Side-chain requirements of a minibinder for a bacterial 3-keto-disaccharide hydrolase domain

The starting design was a helical minibinder of 76 residues, set against a largely loop-built surface of a bacterial 3-keto-disaccharide hydrolase domain-containing protein. Nothing was tested at the bench: all structures and effects on binding were computed.

Target sequence: MKKHLSILAAGLVIGAAALQFSTTASGDDGWVTLLDSSKKGDWDEVGKANWAMKDGALVADKLDGKDLSYLVSKNQYKDFQIRAEFWTDEDANSGIFIRCEGNKVIDSKVCYEVNIFDKRPDPTYGTGAIVDVGKVDPMPKAAGKWNVYEITAQGPHFVVTLNGQKTVDAQDSKHANGYIALQYGSGVVKFRKVQIKPL

Starting binder sequence: MTKIELLRKFARLYEKVDNWAQMSDEEKEAFFKKHGVTEEMKNSPGYKLFIAYAGTNEDDQFYDDLDRLLAREAAA

The two are predicted to dock like this:
Amino acid sequence: MKKHLSILAAGLVIGAAALQFSTTASGDDGWVTLLDSSKKGDWDEVGKANWAMKDGALVADKLDGKDLSYLVSKNQYKDFQIRAEFWTDEDANSGIFIRCEGNKVIDSKVCYEVNIFDKRPDPTYGTGAIVDVGKVDPMPKAAGKWNVYEITAQGPHFVVTLNGQKTVDAQDSKHANGYIALQYGSGVVKFRKVQIKPL
Amino acid sequence: MTKIELLRKFARLYEKVDNWAQMSDEEKEAFFKKHGVTEEMKNSPGYKLFIAYAGTNEDDQFYDDLDRLLAREAAA
Repeated sequence: MKKHLSILAAGLVIGAAALQFSTTASGDDGWVTLLDSSKKGDWDEVGKANWAMKDGALVADKLDGKDLSYLVSKNQYKDFQIRAEFWTDEDANSGIFIRCEGNKVIDSKVCYEVNIFDKRPDPTYGTGAIVDVGKVDPMPKAAGKWNVYEITAQGPHFVVTLNGQKTVDAQDSKHANGYIALQYGSGVVKFRKVQIKPL
Repeated sequence: MTKIELLRKFARLYEKVDNWAQMSDEEKEAFFKKHGVTEEMKNSPGYKLFIAYAGTNEDDQFYDDLDRLLAREAAA
């Protein structure tokens, strides 16, 4: 027999949906650490890359196949703040994907993509942008240093800050909730801390 | 060749190649020689577009960037 979970407020959602939106209380300030310098964290992998902990960071520099690699969160999130510390070389294609409507196919149509791609041929959706939602001009550069993304999603409102500079302040209603994912596409990509605070 | 012609040339090469990510540097260079890609062409937006996406399953982003680059060249 299935146990029923009652979801109160704006609608009836049965079973799996309640589990997908459950938040686990963690830490005193509501921040959940998904990855830090001592641990990789729990991720599902879409595609395959050589992710490994090295010198206090989760590092990838090679794909195993044609598909890009995504480390996909176990939980889904609706409204949140994310703080992520990352390093890339000049050739990196990476990104922080948010509100992914599934955990088997990850791309900029299924998710919002907060991009890390200094060499994107269209630089207006390169590093600092939300692809197809929030442009950058000029595109800031991430390569060769540690960087901090801060990403806020509140209803249809998105704010992205890279290294203390706001790069996107935009509205979009395409995706209301979902997984987050960390991309490896090319170059050298390192993540040393990824934290999320459900709002 | 014009920038538009090179964009279209490298788009056709993107559509031909299945195994770019698995190719050695020597195999990649042989592919370029086979298809008439010169060193001069490697400075073009078309080449840069190809290198950014070849061997990945990012077709949507590839064609989005191709369309934007073509539109910029047509407006120039």

Helix 4 of the binder gathered Leu49, Ala52 and Tyr53 around target Pro121, with Tyr53 also resting on Phe117. In the following loop, Asn57 and Glu58 hydrogen-bonded to target Asp67 and Asn93, respectively. From helix 5, Gln61 hydrogen-bonded to target Glu113, while Asp65, Arg68 and Arg72 formed salt bridges in a charged patch comprising target Arg120, Asp122 and Asp132. Each mutant was made from the best design available at the time, termed the parent.

(1) The N19S/N57D mutant seemed, in the prediction, to bind less strongly than the parent. Binder Asn19 had no stable contact, whereas Asn57 had hydrogen-bonded to target Asp67. The mutant could not be placed reliably. An aspartate facing Asp67 may have been repelled, although the two loop swaps were not separated.

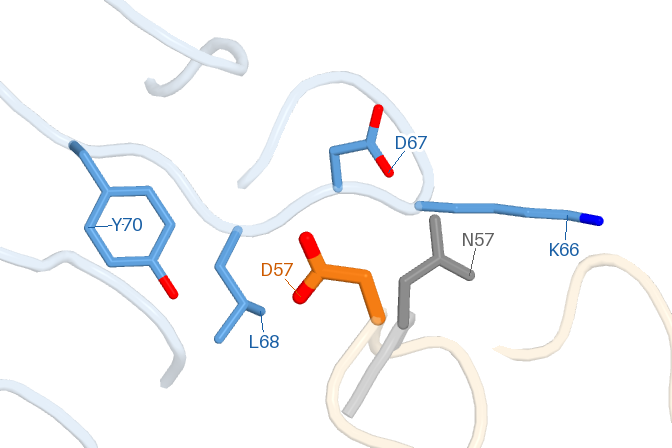
N57D overlaid on the parent's pose near target Lys66, Asp67 and Leu68, with the old side chain gray, the new one orange and target residues blue. The close-ups each come from a single predicted structure, whose polar contacts are dashed; the text goes by what most predictions agree on, which may be fewer bonds.

(2) The A21G/A71E mutant probably bound more strongly, as modelled, and became the parent. Neither binder position 21, in a loop, nor position 71, in helix 5, engaged the target steadily before or after, so their contacts did not explain the gain.

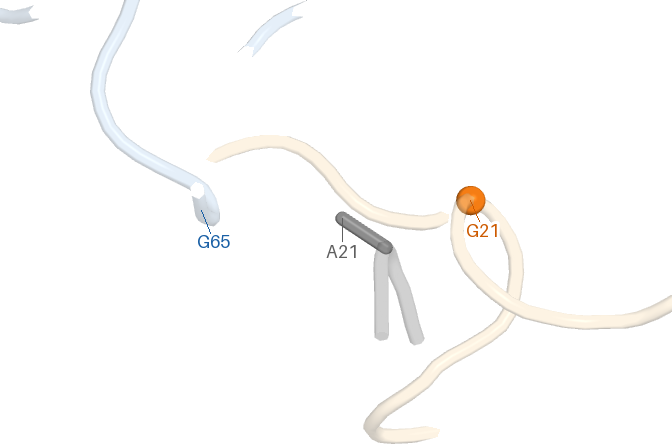
A21G with target Gly65.

(3) E58K/L69G was predicted to be a major setback. Binder Glu58 had lain against target Leu68 and hydrogen-bonded to Asn93, while Leu69 had grazed target Pro121. No dependable binding arrangement emerged. Lysine cannot accept a hydrogen bond as glutamate can, and glycine tends to destabilize helices, so either swap could have contributed.

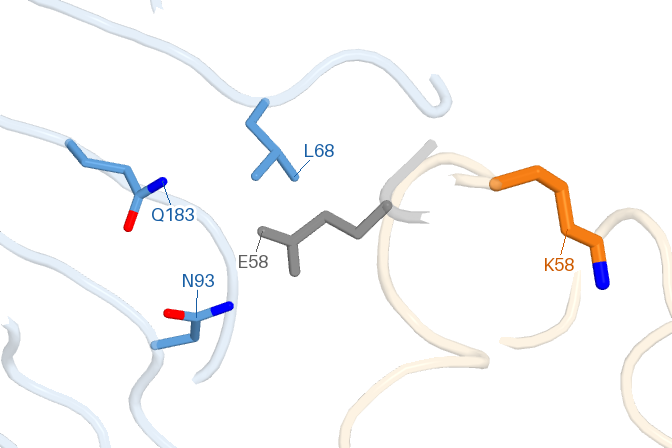
E58K overlaid on the parent's pose, with target Leu68, Asn93 and Gln183.

(4) Relative to the parent, L49F/Y53L was expected to bind far worse. Both helix 4 residues had pressed against target Pro121, and Tyr53 also against Phe117, but the mutant's position was uncertain. Aromatic rings pack well on proline, and a new ring at 49 perhaps could not replace the one removed from 53.

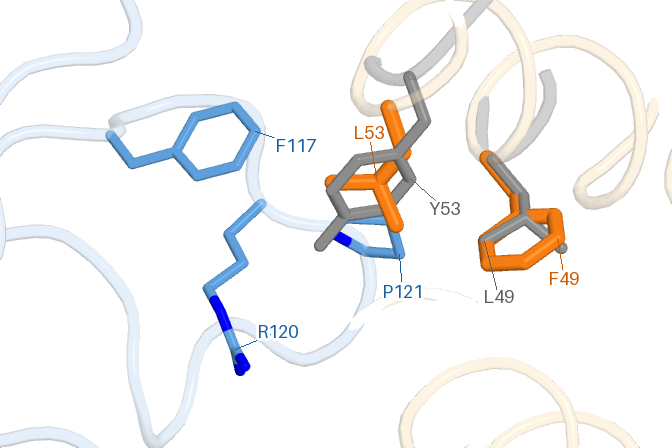
Y53L and L49F with target Phe117, Arg120 and Pro121.

(5) For K48V/E58R, the computed verdict was strongly detrimental. Binder Lys48, in helix 4, had only brushed target Pro121, so the contacts of Glu58 with target Leu68 and Asn93 seemed the more serious thing to disturb. With no trustworthy complex for the mutant, this remained an inference.

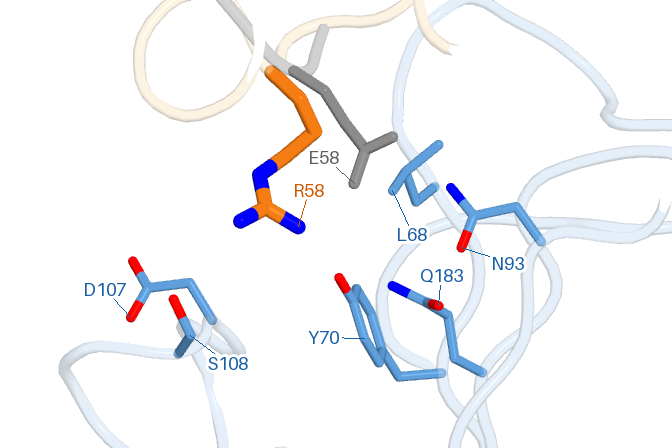
E58R with target residues including Leu68, Asn93 and Ser108.

(6) When T56I/Q61H was applied, predicted binding weakened sharply. In the parent, loop residue Thr56 leaned on target Leu68, and Gln61 now lay against target Arg120. The swaps removed a hydroxyl from the loop and put a ring on helix 5, but the mutant had no well-defined placement, and the old contacts did not reveal which change mattered.

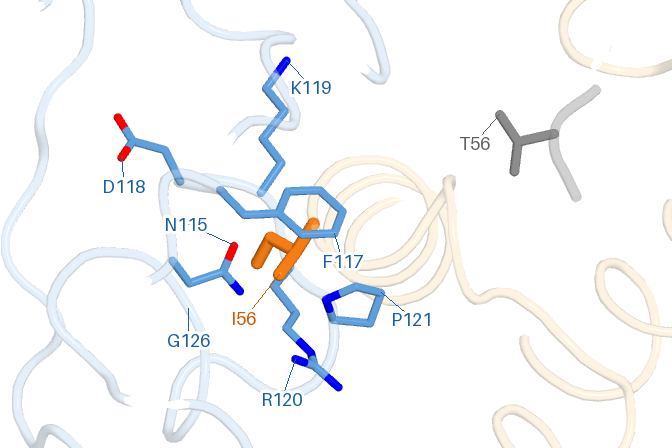
T56I overlaid on the parent's pose, with target residues including Phe117, Arg120 and Pro121.

(7) It appeared from the modelling that A52Q/R68D bound much less strongly than the parent. Binder Ala52 had sat against target Pro121, and Arg68 had rested on target Tyr125 while forming salt bridges with Asp122 and Asp132. The new contacts could not be established. Glutamine may have been too bulky beside the proline, or aspartate may have turned attraction to the acidic pair into repulsion.

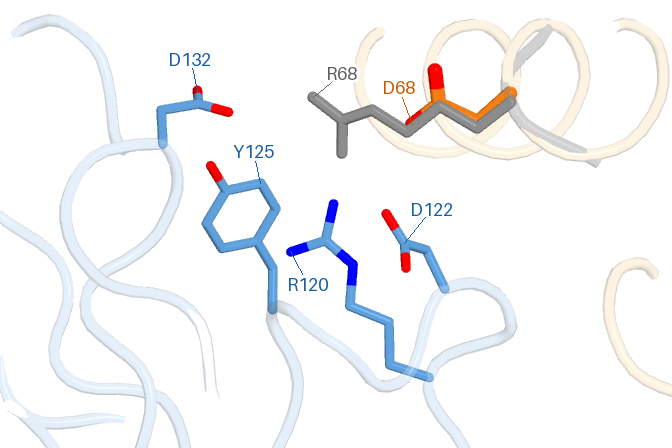
R68D overlaid on the parent's pose, with target Arg120, Asp122, Tyr125 and Asp132.

(8) The D18N/N57Q mutant was predicted to bind far less strongly. Binder Asp18 had held target Lys66 through a salt bridge and a backbone hydrogen bond. Binder Asn57 had paired its backbone with that of Lys66 and hydrogen-bonded to Asp67. Both swaps were conservative, yet no reliable complex resulted, suggesting that the charge at 18, the side-chain length at 57, or both were important.

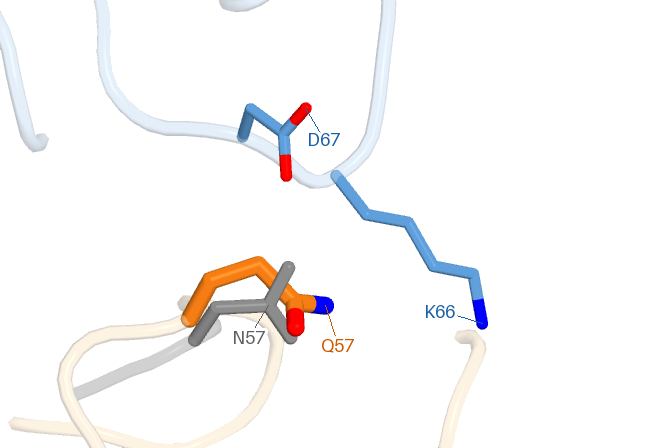
N57Q with target Lys66 and Asp67.

(9) E58N/D65E was likely a severe setback, according to the calculation. It shortened and neutralized the binder residue that had reached target Asn93, and lengthened the one that had formed a salt bridge with target Arg120. The mutant found no settled position. Since residue 65 kept its charge, any harm there presumably came from geometry, perhaps a closer approach to target Asp122.

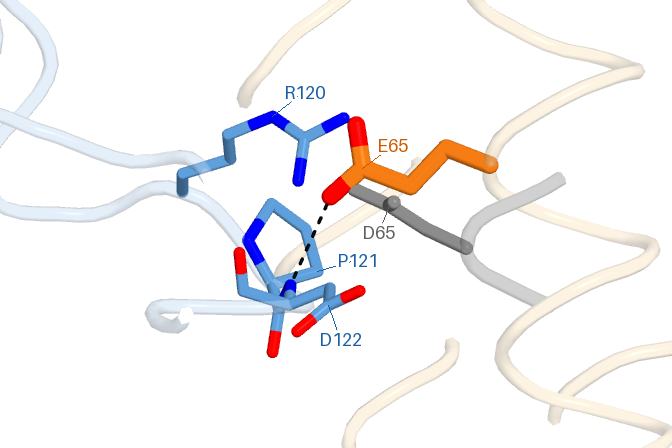
D65E with target Arg120, Pro121 and Asp122.

(10) Compared with the parent, D65I was computed to bind far worse. Binder Asp65 had fitted against target Arg120 and Pro121, pairing its charge with the arginine, and this swap alone left the binding mode unresolved. Isoleucine cannot form a salt bridge, and that interaction apparently outweighed any repulsion between Asp65 and target Asp122.

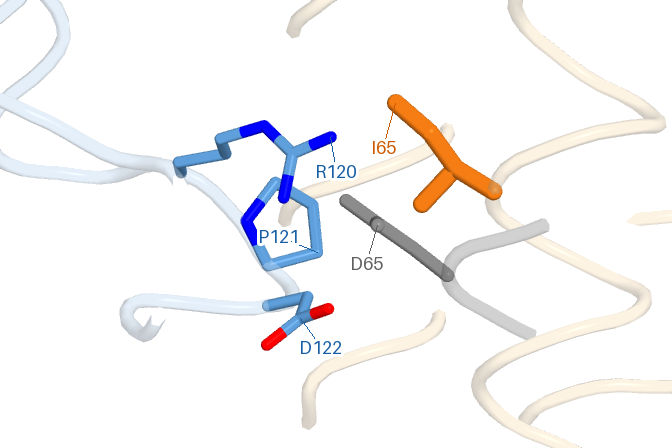
D65I with target Arg120, Pro121 and Asp122.

(11) For Q61H, the predicted verdict was strongly beneficial, and the swap was carried forward. Where binder Gln61 had lain against target Arg120, His61 hydrogen-bonded to Glu113 on a target strand. The imidazole ring plausibly presented a well-oriented donor to the carboxylate. Mutant 6 differed from this one only by T56I, which implicated isoleucine in that earlier loss.

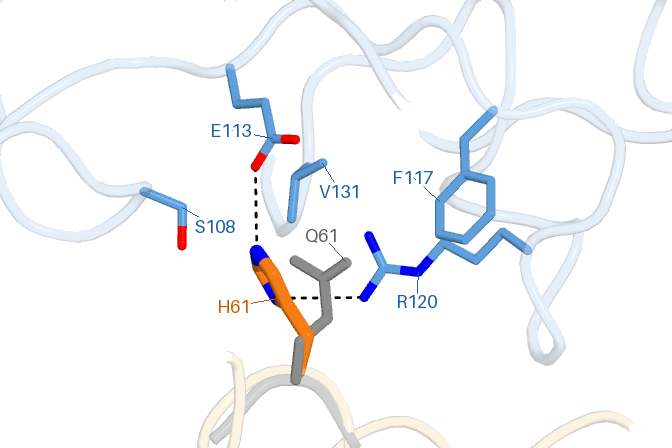
Q61H with target residues including Ser108, Glu113 and Arg120.

(12) With K48Y/L49F/G55T applied, the hold on the target was expected to weaken greatly. Binder Leu49 had rested on target Pro121, with Lys48 at the fringe of that contact, and loop residue Gly55 had just reached target Lys66. No credible placement was obtained. All three swaps added bulk, so crowding was possible, as was the loss of a backbone shape that glycine permits.

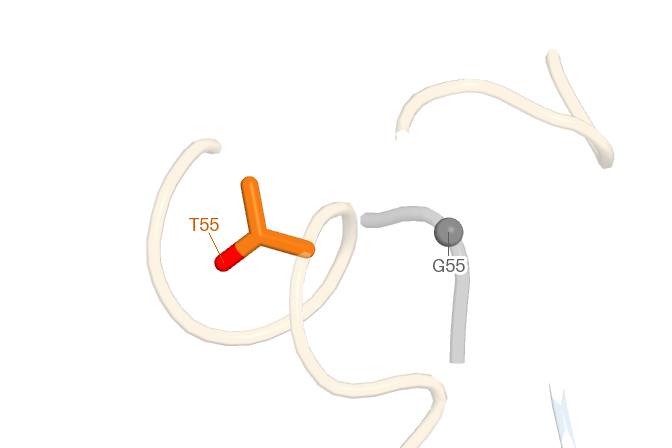
G55T overlaid on the parent's pose, with no target residue near enough to be drawn.

(13) The E58R mutant seemed, as modelled, to bind much less strongly than the parent. Binder Arg58 made no lasting contact, forfeiting both the packing against target Leu68 and the hydrogen bond to Asn93. Elsewhere, binder His61 gained contact with Arg120, and Leu69 came away from Pro121. This single swap showed the predicted value of Glu58, in keeping with mutants 3, 5 and 9. Its reach and its ability to accept a hydrogen bond probably both mattered.

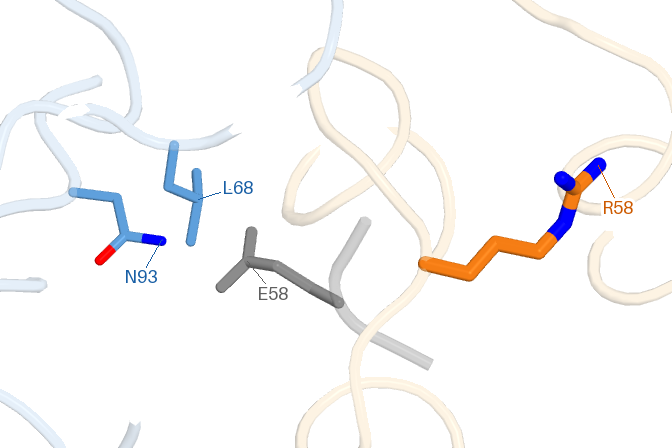
E58R with target Leu68 and Asn93.

(14) The N19D/T56I mutant probably bound far less strongly, by the prediction. Binder Asn19 had no persistent partner, Thr56 had leaned on target Leu68, and the mutant's own contacts were indeterminate. T56I had already fared badly in mutant 6, whose sequence was the same apart from position 19, so the new charge was not needed to account for the loss.

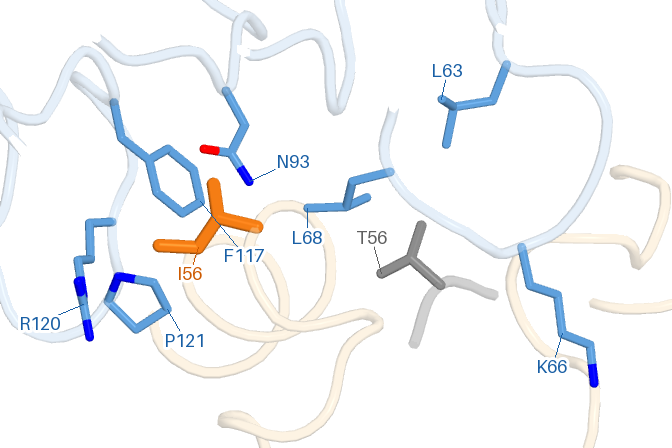
T56I overlaid on the parent's pose, with target residues including Leu63, Lys66, Leu68 and Asn93.

(15) W20Y/T56I was a predicted improvement, and both swaps passed into the parent. Binder Ile56 exchanged threonine's packing on target Leu68 for glancing contacts with Leu63, Lys66, Leu68, Asn93 and Gly185. Target Arg120 gained a hydrogen bond from binder Tyr53 and packing from His61, although binder Leu69 lost its packing on Pro121 and Glu58 approached the like charge of target Glu113. Only W20Y distinguished this design from mutant 6, so the effect of Ile56 evidently depended on position 20. Neither tryptophan nor tyrosine in that loop touched the target steadily, which suggested an indirect effect through the binder's own structure.

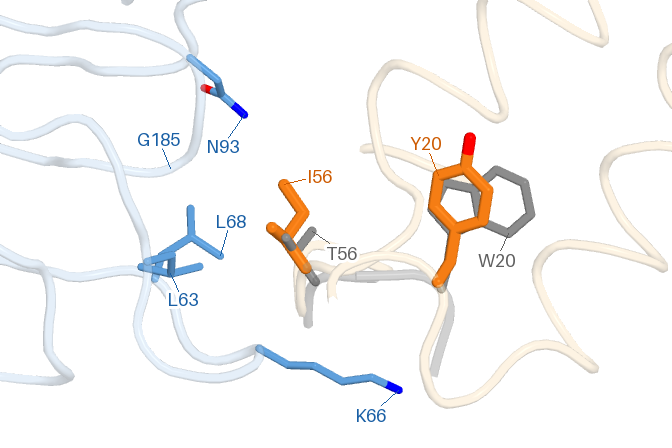
T56I and W20Y with target Leu63, Lys66, Leu68, Asn93 and Gly185.

(16) Relative to the parent, Y53D was expected to bind far worse. Binder Tyr53 had covered target Phe117 and Pro121 and hydrogen-bonded to Arg120, and without it no convincing complex was found. A short, charged side chain was presumably a poor match for this nonpolar patch, even with an arginine nearby.

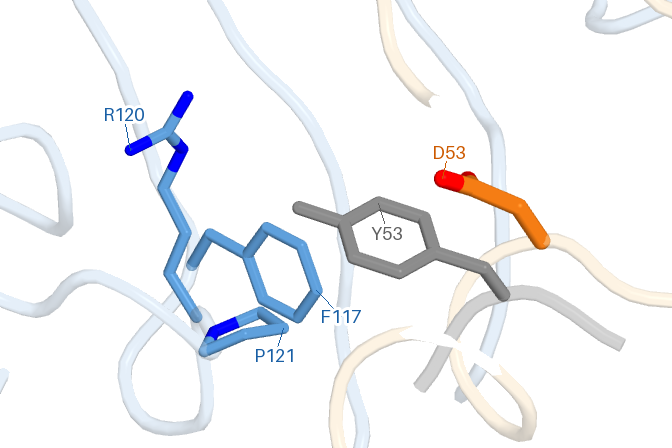
Y53D with target Phe117, Arg120 and Pro121.

(17) The computed verdict on K48A/D64Y/R68Y was beneficial, and this mutant became the parent. Binder Ala48 skimmed target Pro121 as lysine had. On helix 5, Asp64 had sat near the like charge of target Asp132, whereas Tyr64 lay against Tyr125. Binder Tyr68 gave up the salt bridges to target Asp122 and Asp132, but removed a positive charge from beside Arg120 and spread over Pro121, Asp122 and Pro123. Aromatic packing may have suited this loop better than mixed attraction and repulsion, though no single swap could be credited.

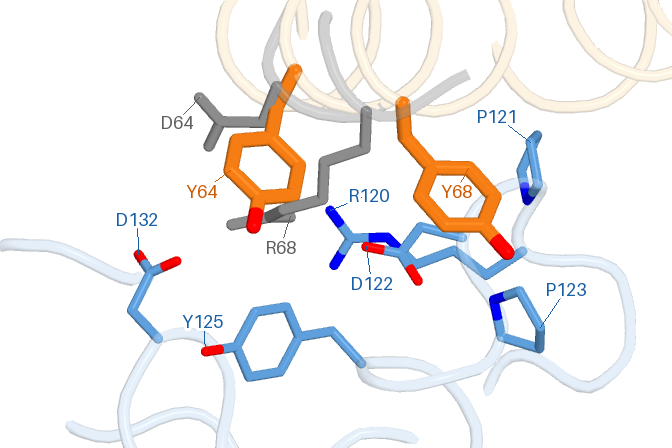
R68Y and D64Y with target residues including Pro121, Asp122, Pro123 and Tyr125.

(18) When L49A/Y53H was applied, modelled binding weakened markedly. Binder Leu49 and Tyr53 had both met target Pro121, with Tyr53 extending to Phe117, and the mutant could not be positioned with confidence. Both replacements were smaller and probably covered this patch less well, although their separate effects were unknown.

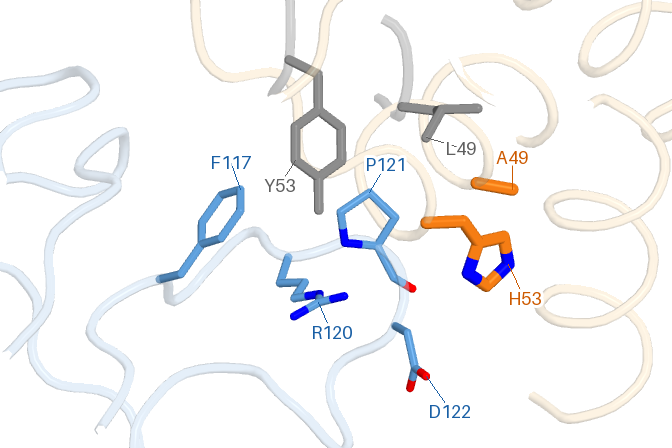
Y53H and L49A overlaid on the parent's pose, with target Phe117, Arg120, Pro121 and Asp122.

The best design overall was mutant 17, which carried W20Y/A21G/K48A/T56I/Q61H/D64Y/R68Y/A71E. It was predicted to bind far better than the starting design, through a confidently modelled interface.

Final binder sequence: MTKIELLRKFARLYEKVDNYGQMSDEEKEAFFKKHGVTEEMKNSPGYALFIAYAGINEDDHFYYDLDYLLEREAAA

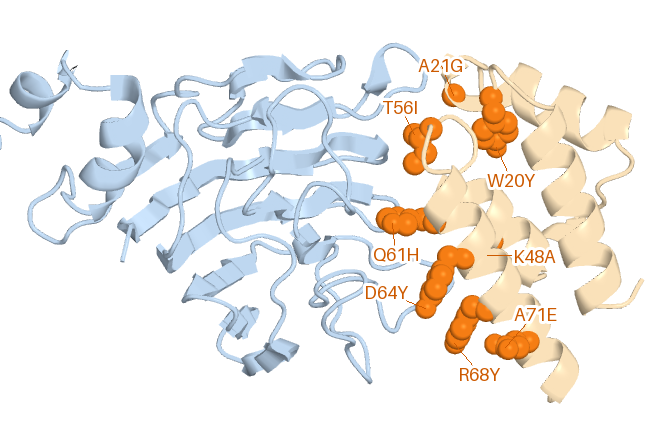
The final complex, with the target pale blue, the binder pale orange and the side chains that differ from the start as orange spheres.

The predictions favored a binder that surrounded target Pro121 and its neighbors with nonpolar and aromatic side chains. Binder Leu49, Ala52, Tyr53, Tyr68 and Leu69 all met that proline, Ala52 and Tyr53 also covered Phe117, and Tyr64 lay on target Tyr125. Among these, only Tyr53 was tested alone. Around this core, the predictions favored specific polar partners: aspartate at binder position 65 for target Arg120, glutamate at 58 for Asn93 and Leu68, and, less certainly, asparagine at 57 for Lys66 and Asp67. Histidine was preferred to glutamine at 61, where it first bonded to target Glu113 but in the final design bonded to Ser108 and rested on Arg120.

The clearest swaps to avoid were aspartate at binder position 53, arginine at 58 and isoleucine at 65. Combined swaps also cautioned against resizing residues 49, 52 or 57, shrinking Tyr53, and placing an acid at 68. Isoleucine at 56, which ended against target Leu68, was favored only alongside binder Tyr20, so the predictions supported keeping those two together.